A nanobody against the cystatin domain of potato multicystatin, examined substitution by substitution

The target was the cystatin domain of multicystatin from potato (Solanum tuberosum), a member of a protein family known for inhibiting cysteine proteases. The binder was a nanobody, a single antibody domain that meets its target mainly through three loops, CDR1, CDR2 and CDR3. No binding was measured for anything described here: the structures and the effects alike are computed predictions.

Target sequence: KTGGIINVPNPNSPEFQDLARFAVQDYNNTQNAHLEFVENLNVKEQLVSGMMYYITLAATDAGNKKEYEAKIWVKEWEDFKKVIDFKLVGNDSAK
Starting nanobody sequence: QVQLQESGGGLVQPGGSLRLSCAASGSISSVDSVGWYRQAPGKQREPVAISRLGGTLHYAEPVKGRFTISRDNAQNKVYLQMNSLKPEDTAVYYCWLFNYARGINSWGQGTQVTVSS

Residues are numbered sequentially along each chain. In the starting model, the CDR2 of the binder lay against the target's strands and an early loop. Its Arg52 formed a salt bridge with target Glu45, its His58 packed among target Ile6, Glu45, Leu47 and Met51 and hydrogen-bonded to Glu45, and its Thr56 also touched Ile6. In CDR3, binder Tyr100 packed on target Pro14, Glu15 and Asp18, with a hydrogen bond to Asp18. Binder Trp96 rested on target Glu76, Phe98 on Glu15, and the Asn105 side chain hydrogen-bonded to the backbone of Glu76. Binder framework residues Tyr37, Arg45 and Trp107 covered target Trp77, while Pro47 met Leu47, Ser49 and Gly50. In CDR1, binder Asp32 sat close to target Glu15, which carries the same negative charge.

What was modeled in the first candidate was D32G, I50L and N105Q together, and the set appeared to impair predicted binding severely relative to the starting design. Asp32 had faced Glu15 of the target, Ile50 in CDR2 had lightly touched Leu47 and Met51, and Asn105 had held the backbone of Glu76. The model gave no dependable placement for the replacements. One possible reason is that glutamine, longer than asparagine, could not keep the bond to Glu76. The starting design stayed the best so far.

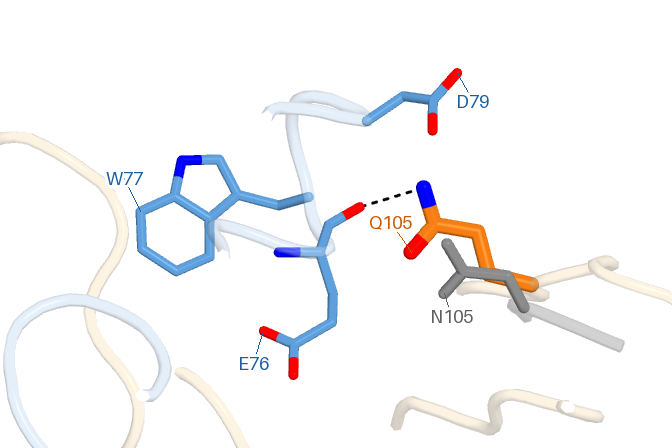
Close-up of N105Q, with the old side chain in gray, the new one in orange, and target residues Glu76, Trp77 and Asp79 in blue. Dashes in these pictures mark polar contacts in a single prediction; the text follows the consensus of the predictions, so the two can differ.

With D32N and G103N in place, the binder was predicted to outperform the best design so far. Asn32 hydrogen-bonded to target Glu15 and packed on it, where Asp32 had only set like charges side by side; removing that repulsion probably helped. Arg52 of the binder now also bridged to Glu15, packed on Glu45 and hydrogen-bonded to Tyr53, although Arg45 let go of Trp77. Residue 103, in CDR3, had no steady target contact before or after. Both substitutions were carried forward, and their effects were not separated.

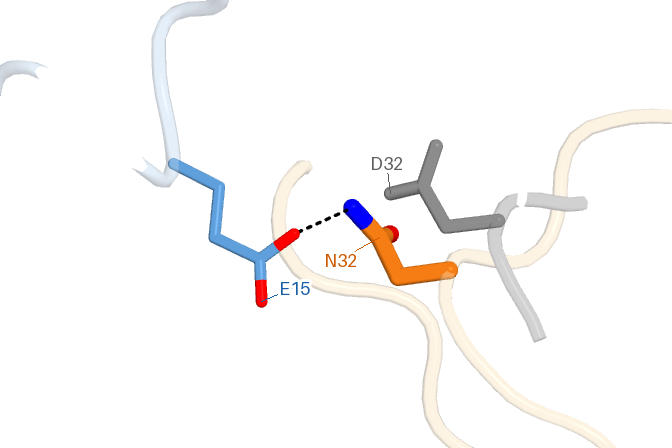
Close-up of D32N, with target residue Glu15.

Binding of the target after V31I, T56L and L57T was predicted to deteriorate relative to the best design so far. In CDR2, Leu56 reached Val8 and Pro9 of the target as well as Ile6, and Ile50 gained packing on Leu47. Residue 31 in CDR1 made no steady contact either way, and residue 57 only grazed Ile6. Asn32, however, no longer packed on Glu15, and that loss may have outweighed the added greasy contact. The previous best was kept.

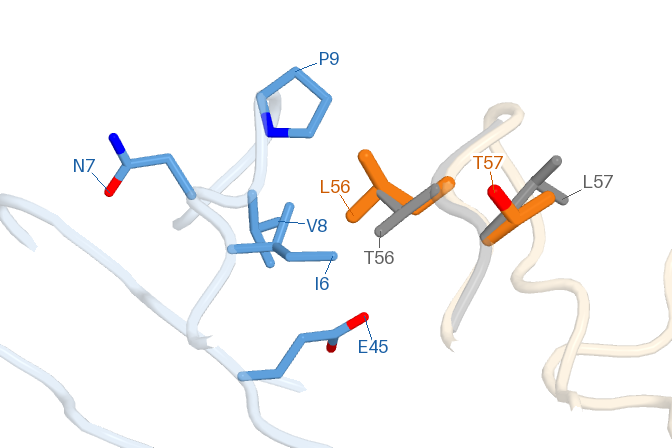
Close-up of T56L and L57T, with target residues Ile6, Asn7, Val8, Pro9 and Glu45.

If I50A, H58Q and F98L were introduced into the binder, predicted binding would weaken greatly relative to the best design so far. Ile50 had lightly touched target Leu47, His58 had packed on four target residues and bonded to Glu45, and Phe98 had come to lie on Glu76. None of the new contacts could be read with confidence. Alanine and leucine offer less surface than isoleucine and phenylalanine respectively, which may have cost packing. The best design did not change.

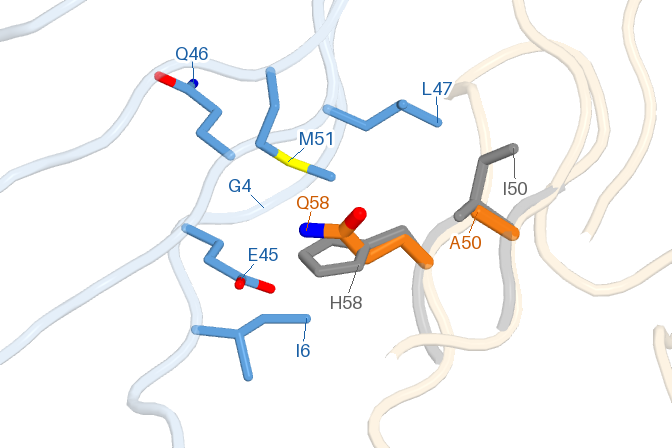
Close-up of I50A and H58Q, the variant laid onto the earlier design's pose, with target residues Gly4, Ile6, Glu45, Gln46, Leu47 and Met51.

The variant carrying R52H, H58S and F98E was predicted to lose a great deal of affinity relative to the best design so far. Arg52 had bridged target Glu15 and Glu45, His58 had filled the space around Ile6 and Leu47, and Phe98 had covered Glu76. The model offered no trustworthy arrangement to replace them. Histidine is a much less dependable positive charge than arginine, so the pull toward the two glutamates was probably weakened. These substitutions were dropped.

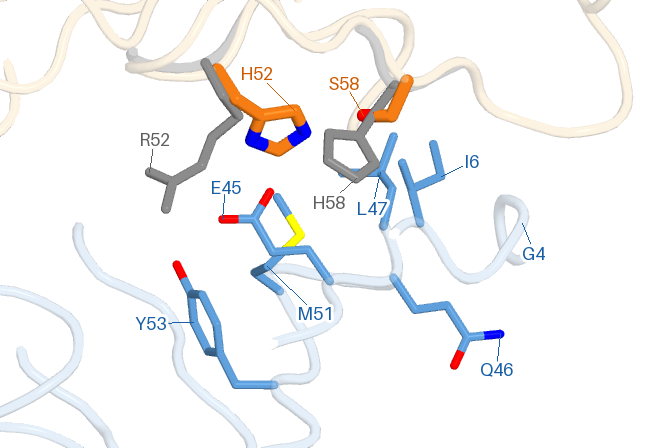
Close-up of R52H and H58S, the variant laid onto the earlier design's pose, with target residues Gly4, Ile6, Glu45, Gln46, Leu47, Met51 and Tyr53.

What was modeled in the next candidate was Y100W with N105D, and the pair appeared to impair predicted binding severely relative to the best design so far. Tyr100 had packed on target Pro14, Glu15 and Asp18 and bonded to Asp18; Asn105 had bonded to the backbone of Glu76 and packed on Trp77. No reliable contacts emerged for either new residue. Aspartate brings a negative charge near acidic Glu76, a likely source of trouble, though the pair was not separated. The best design stood.

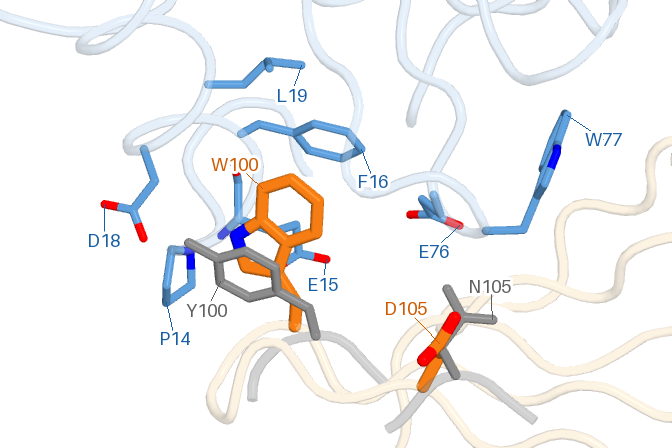
Close-up of Y100W and N105D, with target residues Pro14, Glu15, Phe16, Asp18, Leu19, Glu76 and Trp77.

With T56V, N99F and Y100W in place, the binder was predicted to outperform the best design so far. Val56 kept the contact with target Ile6 and added Val8. Trp100 still packed on Pro14, Glu15 and Asp18, but without tyrosine's hydrogen bond to Asp18. Residue 99, also in CDR3, made no steady contact before or after. Valine's nonpolar side chain probably suits Ile6 and Val8 better than threonine's, but the gain belongs to the three together. All three joined D32N and G103N in the new best design.

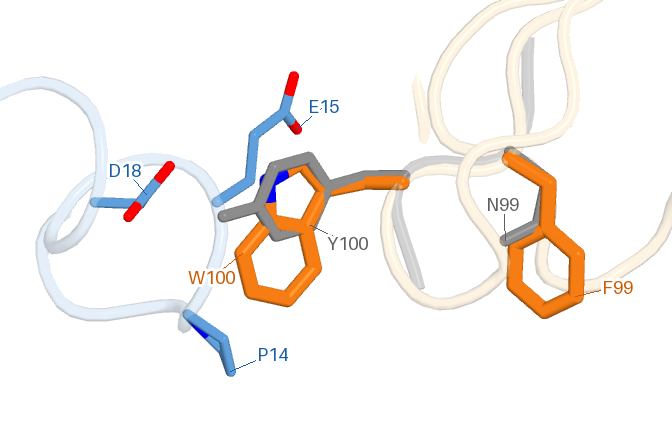
Close-up of N99F and Y100W, with target residues Pro14, Glu15 and Asp18.

Binding of the target after N32K and L57F was predicted to deteriorate greatly relative to the best design so far. Asn32 had bonded to target Glu15 and packed on it, while Leu57 had grazed Ile6; the model placed neither replacement convincingly. A positive lysine might have been expected to attract Glu15, so simple charge matching does not account for the result, and the contacts offer no explanation. The best design was unchanged.

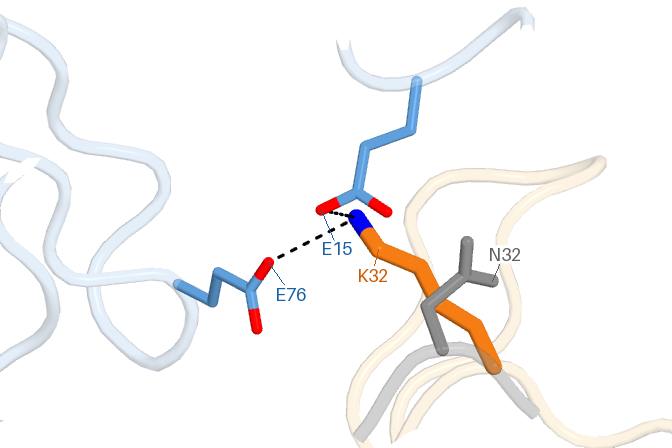
Close-up of N32K, with target residues Glu15 and Glu76.

If L57F and F98V were introduced into the binder, predicted binding would weaken greatly relative to the best design so far. Leu57 had made only a light contact with target Ile6, whereas Phe98 had packed on Glu76. Neither new side chain had a dependable position. Valine is smaller than phenylalanine and has no aromatic ring, so it probably covered Glu76 less well. Neither substitution was kept.

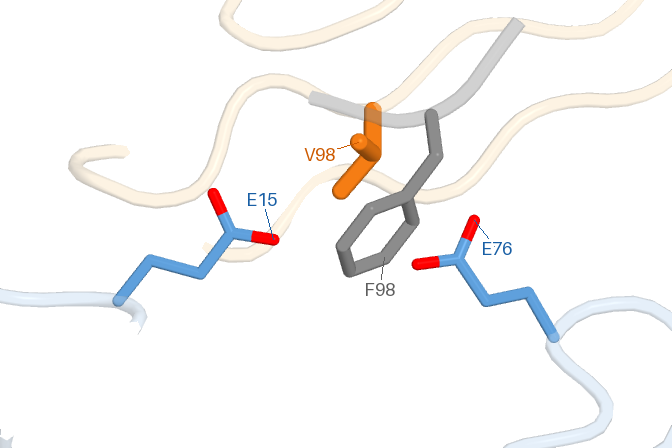
Close-up of F98V, with target residues Glu15 and Glu76.

The variant with R52K, Y59N and F98N was predicted to lose a great deal of affinity relative to the best design so far. Lys52 held its salt bridge to target Glu45 and its hydrogen bond to Tyr53, but gave up the bridge to Glu15 and the packing on Glu45. Residue 59, at the end of CDR2, still grazed Gly3 and Leu47. Asn98 lost the contact with Glu76, perhaps because it is smaller than phenylalanine and not aromatic. The best design remained in place.

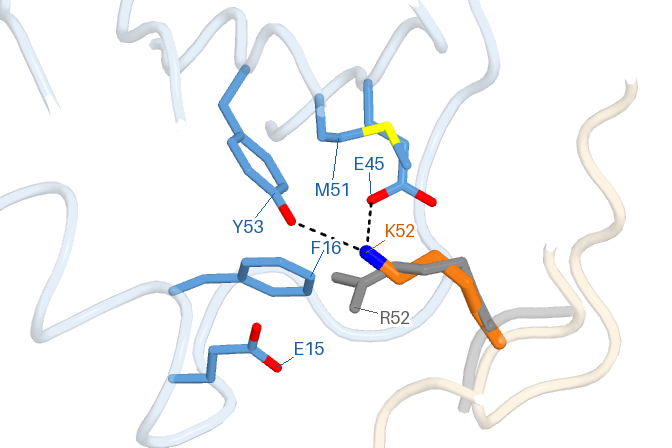
Close-up of R52K, with target residues Glu15, Phe16, Glu45, Met51 and Tyr53.

What was modeled in the following candidate was Y59R, F98S and W100N, and the set appeared to impair predicted binding severely relative to the best design so far. Asn100 merely skimmed target Ser13, Pro14 and Glu15, Ser98 reached nothing steadily, and Arg59 kept only a faint touch on Leu47. Elsewhere in the binder, Asn32 stopped packing on Glu15, Val56 left Ile6, and Asn105 lost its bond to Glu76. Replacing two large aromatic side chains with small polar ones probably stripped away much of the packing. The set was discarded.

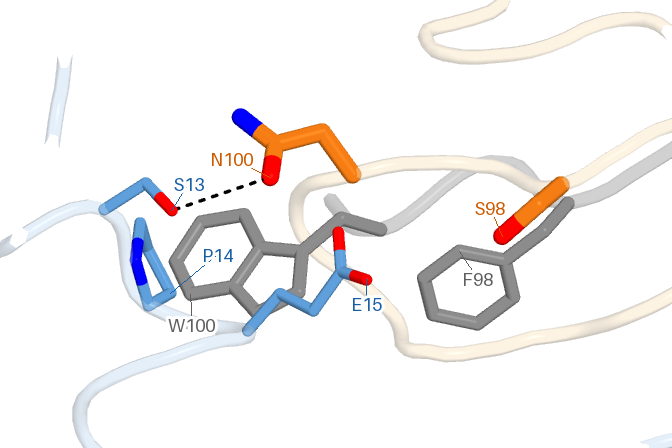
Close-up of F98S and W100N, the old binder laid onto the new pose, with target residues Ser13, Pro14 and Glu15.

With I50W, R52W and W100Y in place, the binder was predicted to fall far short of the best design so far. Ile50 had touched target Leu47, Arg52 had paired with Glu15 and Glu45, and Trp100 had packed on Pro14, Glu15 and Asp18. The new contacts could not be assigned with confidence. Tryptophan at 52 has no charge to offer the two glutamates, which probably mattered, though the three changes were made together. The best design was retained.

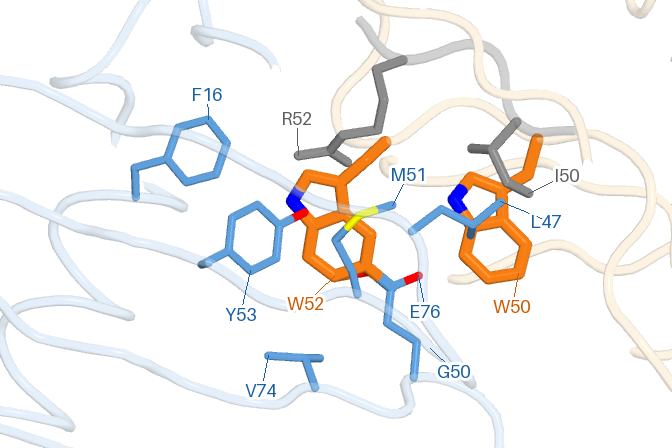
Close-up of I50W and R52W, with target residues Phe16, Leu47, Gly50, Met51, Tyr53, Val74 and Glu76.

Binding of the target after N32H and R52K was predicted to deteriorate greatly relative to the best design so far. Yet His32 still bonded to target Glu15 and packed on it, and Lys52 kept both salt bridges, the packing on Glu45 and the bond to Tyr53. Binder Asn103 even gained a hydrogen bond to Asp79. The contacts therefore do not explain the fall. The best design carried on unaltered.

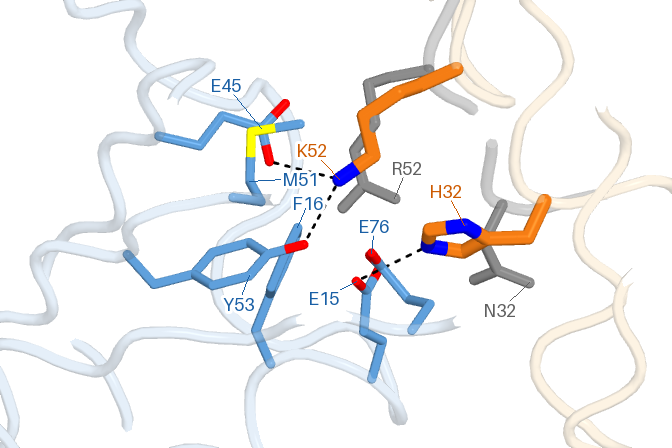
Close-up of N32H and R52K, with target residues Glu15, Phe16, Glu45, Met51, Tyr53 and Glu76.

If N32Q, R52Y and F98K were introduced into the binder, predicted binding would weaken greatly relative to the best design so far. The residues replaced had served target Glu15, the Glu15 and Glu45 pair, and Glu76 respectively, and the model found no secure footing for their successors. Tyrosine cannot supply arginine's positive charge, a probable loss beside two glutamates. The earlier design was kept.

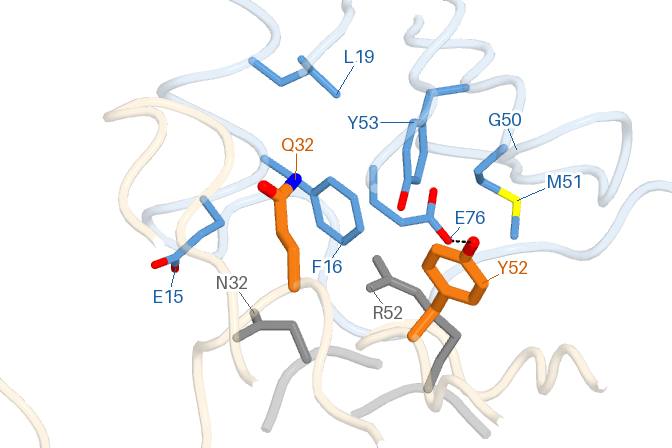
Close-up of N32Q and R52Y, with target residues Glu15, Phe16, Leu19, Gly50, Met51, Tyr53 and Glu76.

The variant with L57K, H58N and Y59T was predicted to lose a great deal of affinity relative to the best design so far. His58 had packed on target Ile6, Glu45, Leu47 and Met51 and bonded to Glu45; its neighbors had made only light contacts, Leu57 with Ile6 and Tyr59 with Gly3 and Leu47. No believable new contacts were seen. Asparagine is smaller and more polar than this largely nonpolar surroundings would seem to favor. All three substitutions were set aside.

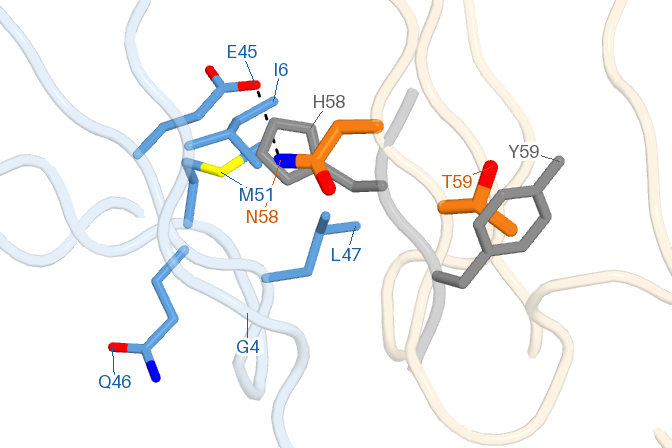
Close-up of H58N and Y59T, with target residues Gly4, Ile6, Glu45, Gln46, Leu47 and Met51.

What was modeled in the next candidate was N32Y, G54D and N105G, and the set appeared to impair predicted binding severely relative to the best design so far. Asn32 had served target Glu15, Gly54 in CDR2 had brushed Pro9, and Asn105 had bonded to the backbone of Glu76 and packed on Trp77. The replacements had no clear resting place. Glycine has no side chain with which to remake the bond at 105, a plausible part of the loss. The best design held.

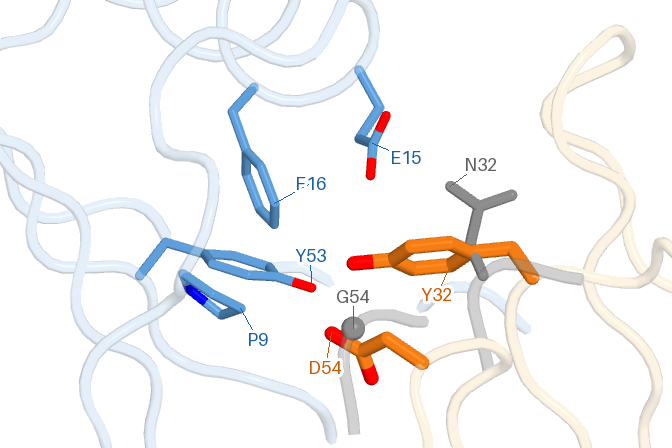
Close-up of N32Y and G54D, with target residues Pro9, Glu15, Phe16 and Tyr53.

With N32S and Y59N in place, the binder was predicted to underperform the best design so far. Ser32 only brushed target Glu15, without the hydrogen bond or the packing of Asn32. Asn59 kept the same faint contacts with Gly3 and Leu47 that Tyr59 had made. Serine is shorter than asparagine, and its weaker hold on Glu15 may explain the drop. Neither substitution was carried forward.

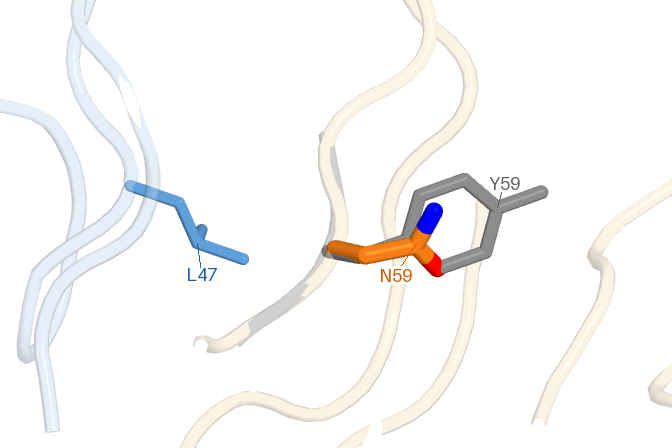
Close-up of Y59N, with target residue Leu47.

Binding of the target after H58L and W96Y was predicted to remain comparable to that of the best design so far. Leu58 packed on the same four target residues as His58 but lost the hydrogen bond to Glu45. Tyr96 kept its packing on Trp77 and exchanged packing on Glu76 for a hydrogen bond to it, while Asn105 lost its bond to that residue's backbone. Leucine's nonpolar bulk probably preserved much of what histidine provided. With no predicted gain, the earlier design was kept.

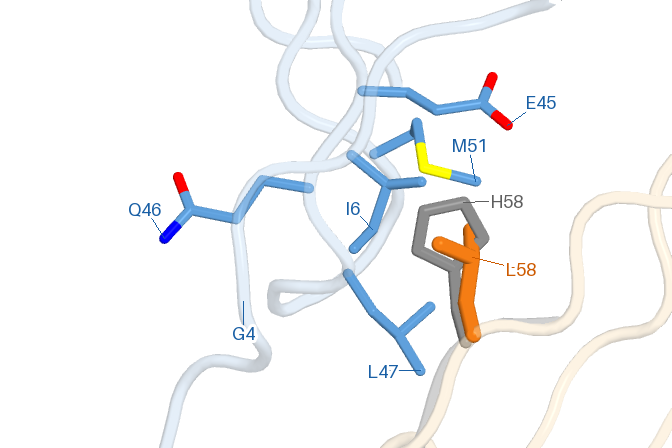
Close-up of H58L, with target residues Gly4, Ile6, Glu45, Gln46, Leu47 and Met51.

The best design overall was therefore the starting nanobody with D32N, T56V, N99F, Y100W and G103N, and it was predicted to be far better than the start.

Final nanobody sequence: QVQLQESGGGLVQPGGSLRLSCAASGSISSVNSVGWYRQAPGKQREPVAISRLGGVLHYAEPVKGRFTISRDNAQNKVYLQMNSLKPEDTAVYYCWLFFWARNINSWGQGTQVTVSS

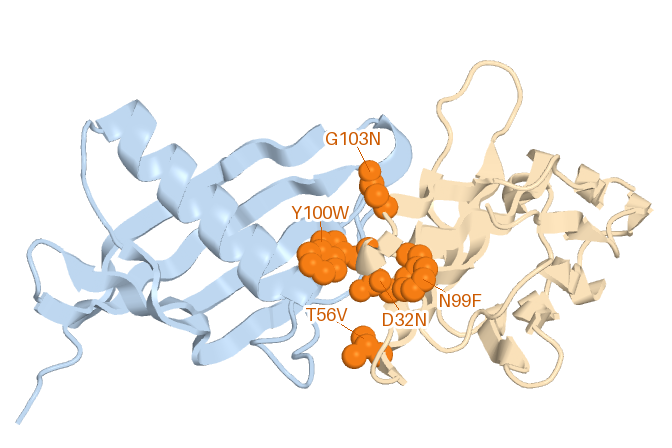
The whole final complex, with the target in pale blue, the binder in pale orange, and the side chains that differ from the start shown as orange spheres.

The predictions favor a binder that answers two features of this target: its acidic residues and its nonpolar patches. At position 32, beside target Glu15, they favor asparagine. Aspartate was replaced in a better design, and glycine, lysine, histidine, glutamine, tyrosine and serine all appeared in weaker ones. At 52, arginine serves Glu15 and Glu45; histidine, tyrosine, tryptophan and even lysine accompanied large losses, so positive charge alone does not seem to be enough.

Around target Ile6 and Val8, valine at 56 was part of an improvement, whereas leucine there was part of a decline. Position 58 needs a side chain that packs on Ile6, Leu47 and Met51: histidine did so, leucine seemed tolerable, and glutamine, serine and asparagine came with large losses. In CDR3, the predictions favor phenylalanine at 98 and a large aromatic at 100, with tryptophan present in the best design. Asparagine at 105 is best left alone, since glutamine, aspartate and glycine all accompanied steep declines. Binder Tyr37, Pro47 and Trp107 also contact the target, but were never varied.

What to avoid, then, is negative charge near Glu15 or Glu76, loss of the arginine at 52, and small polar replacements for the aromatic residues of CDR3. Nearly all of these lessons come from substitutions made in groups, so the share owed to any single position remains uncertain.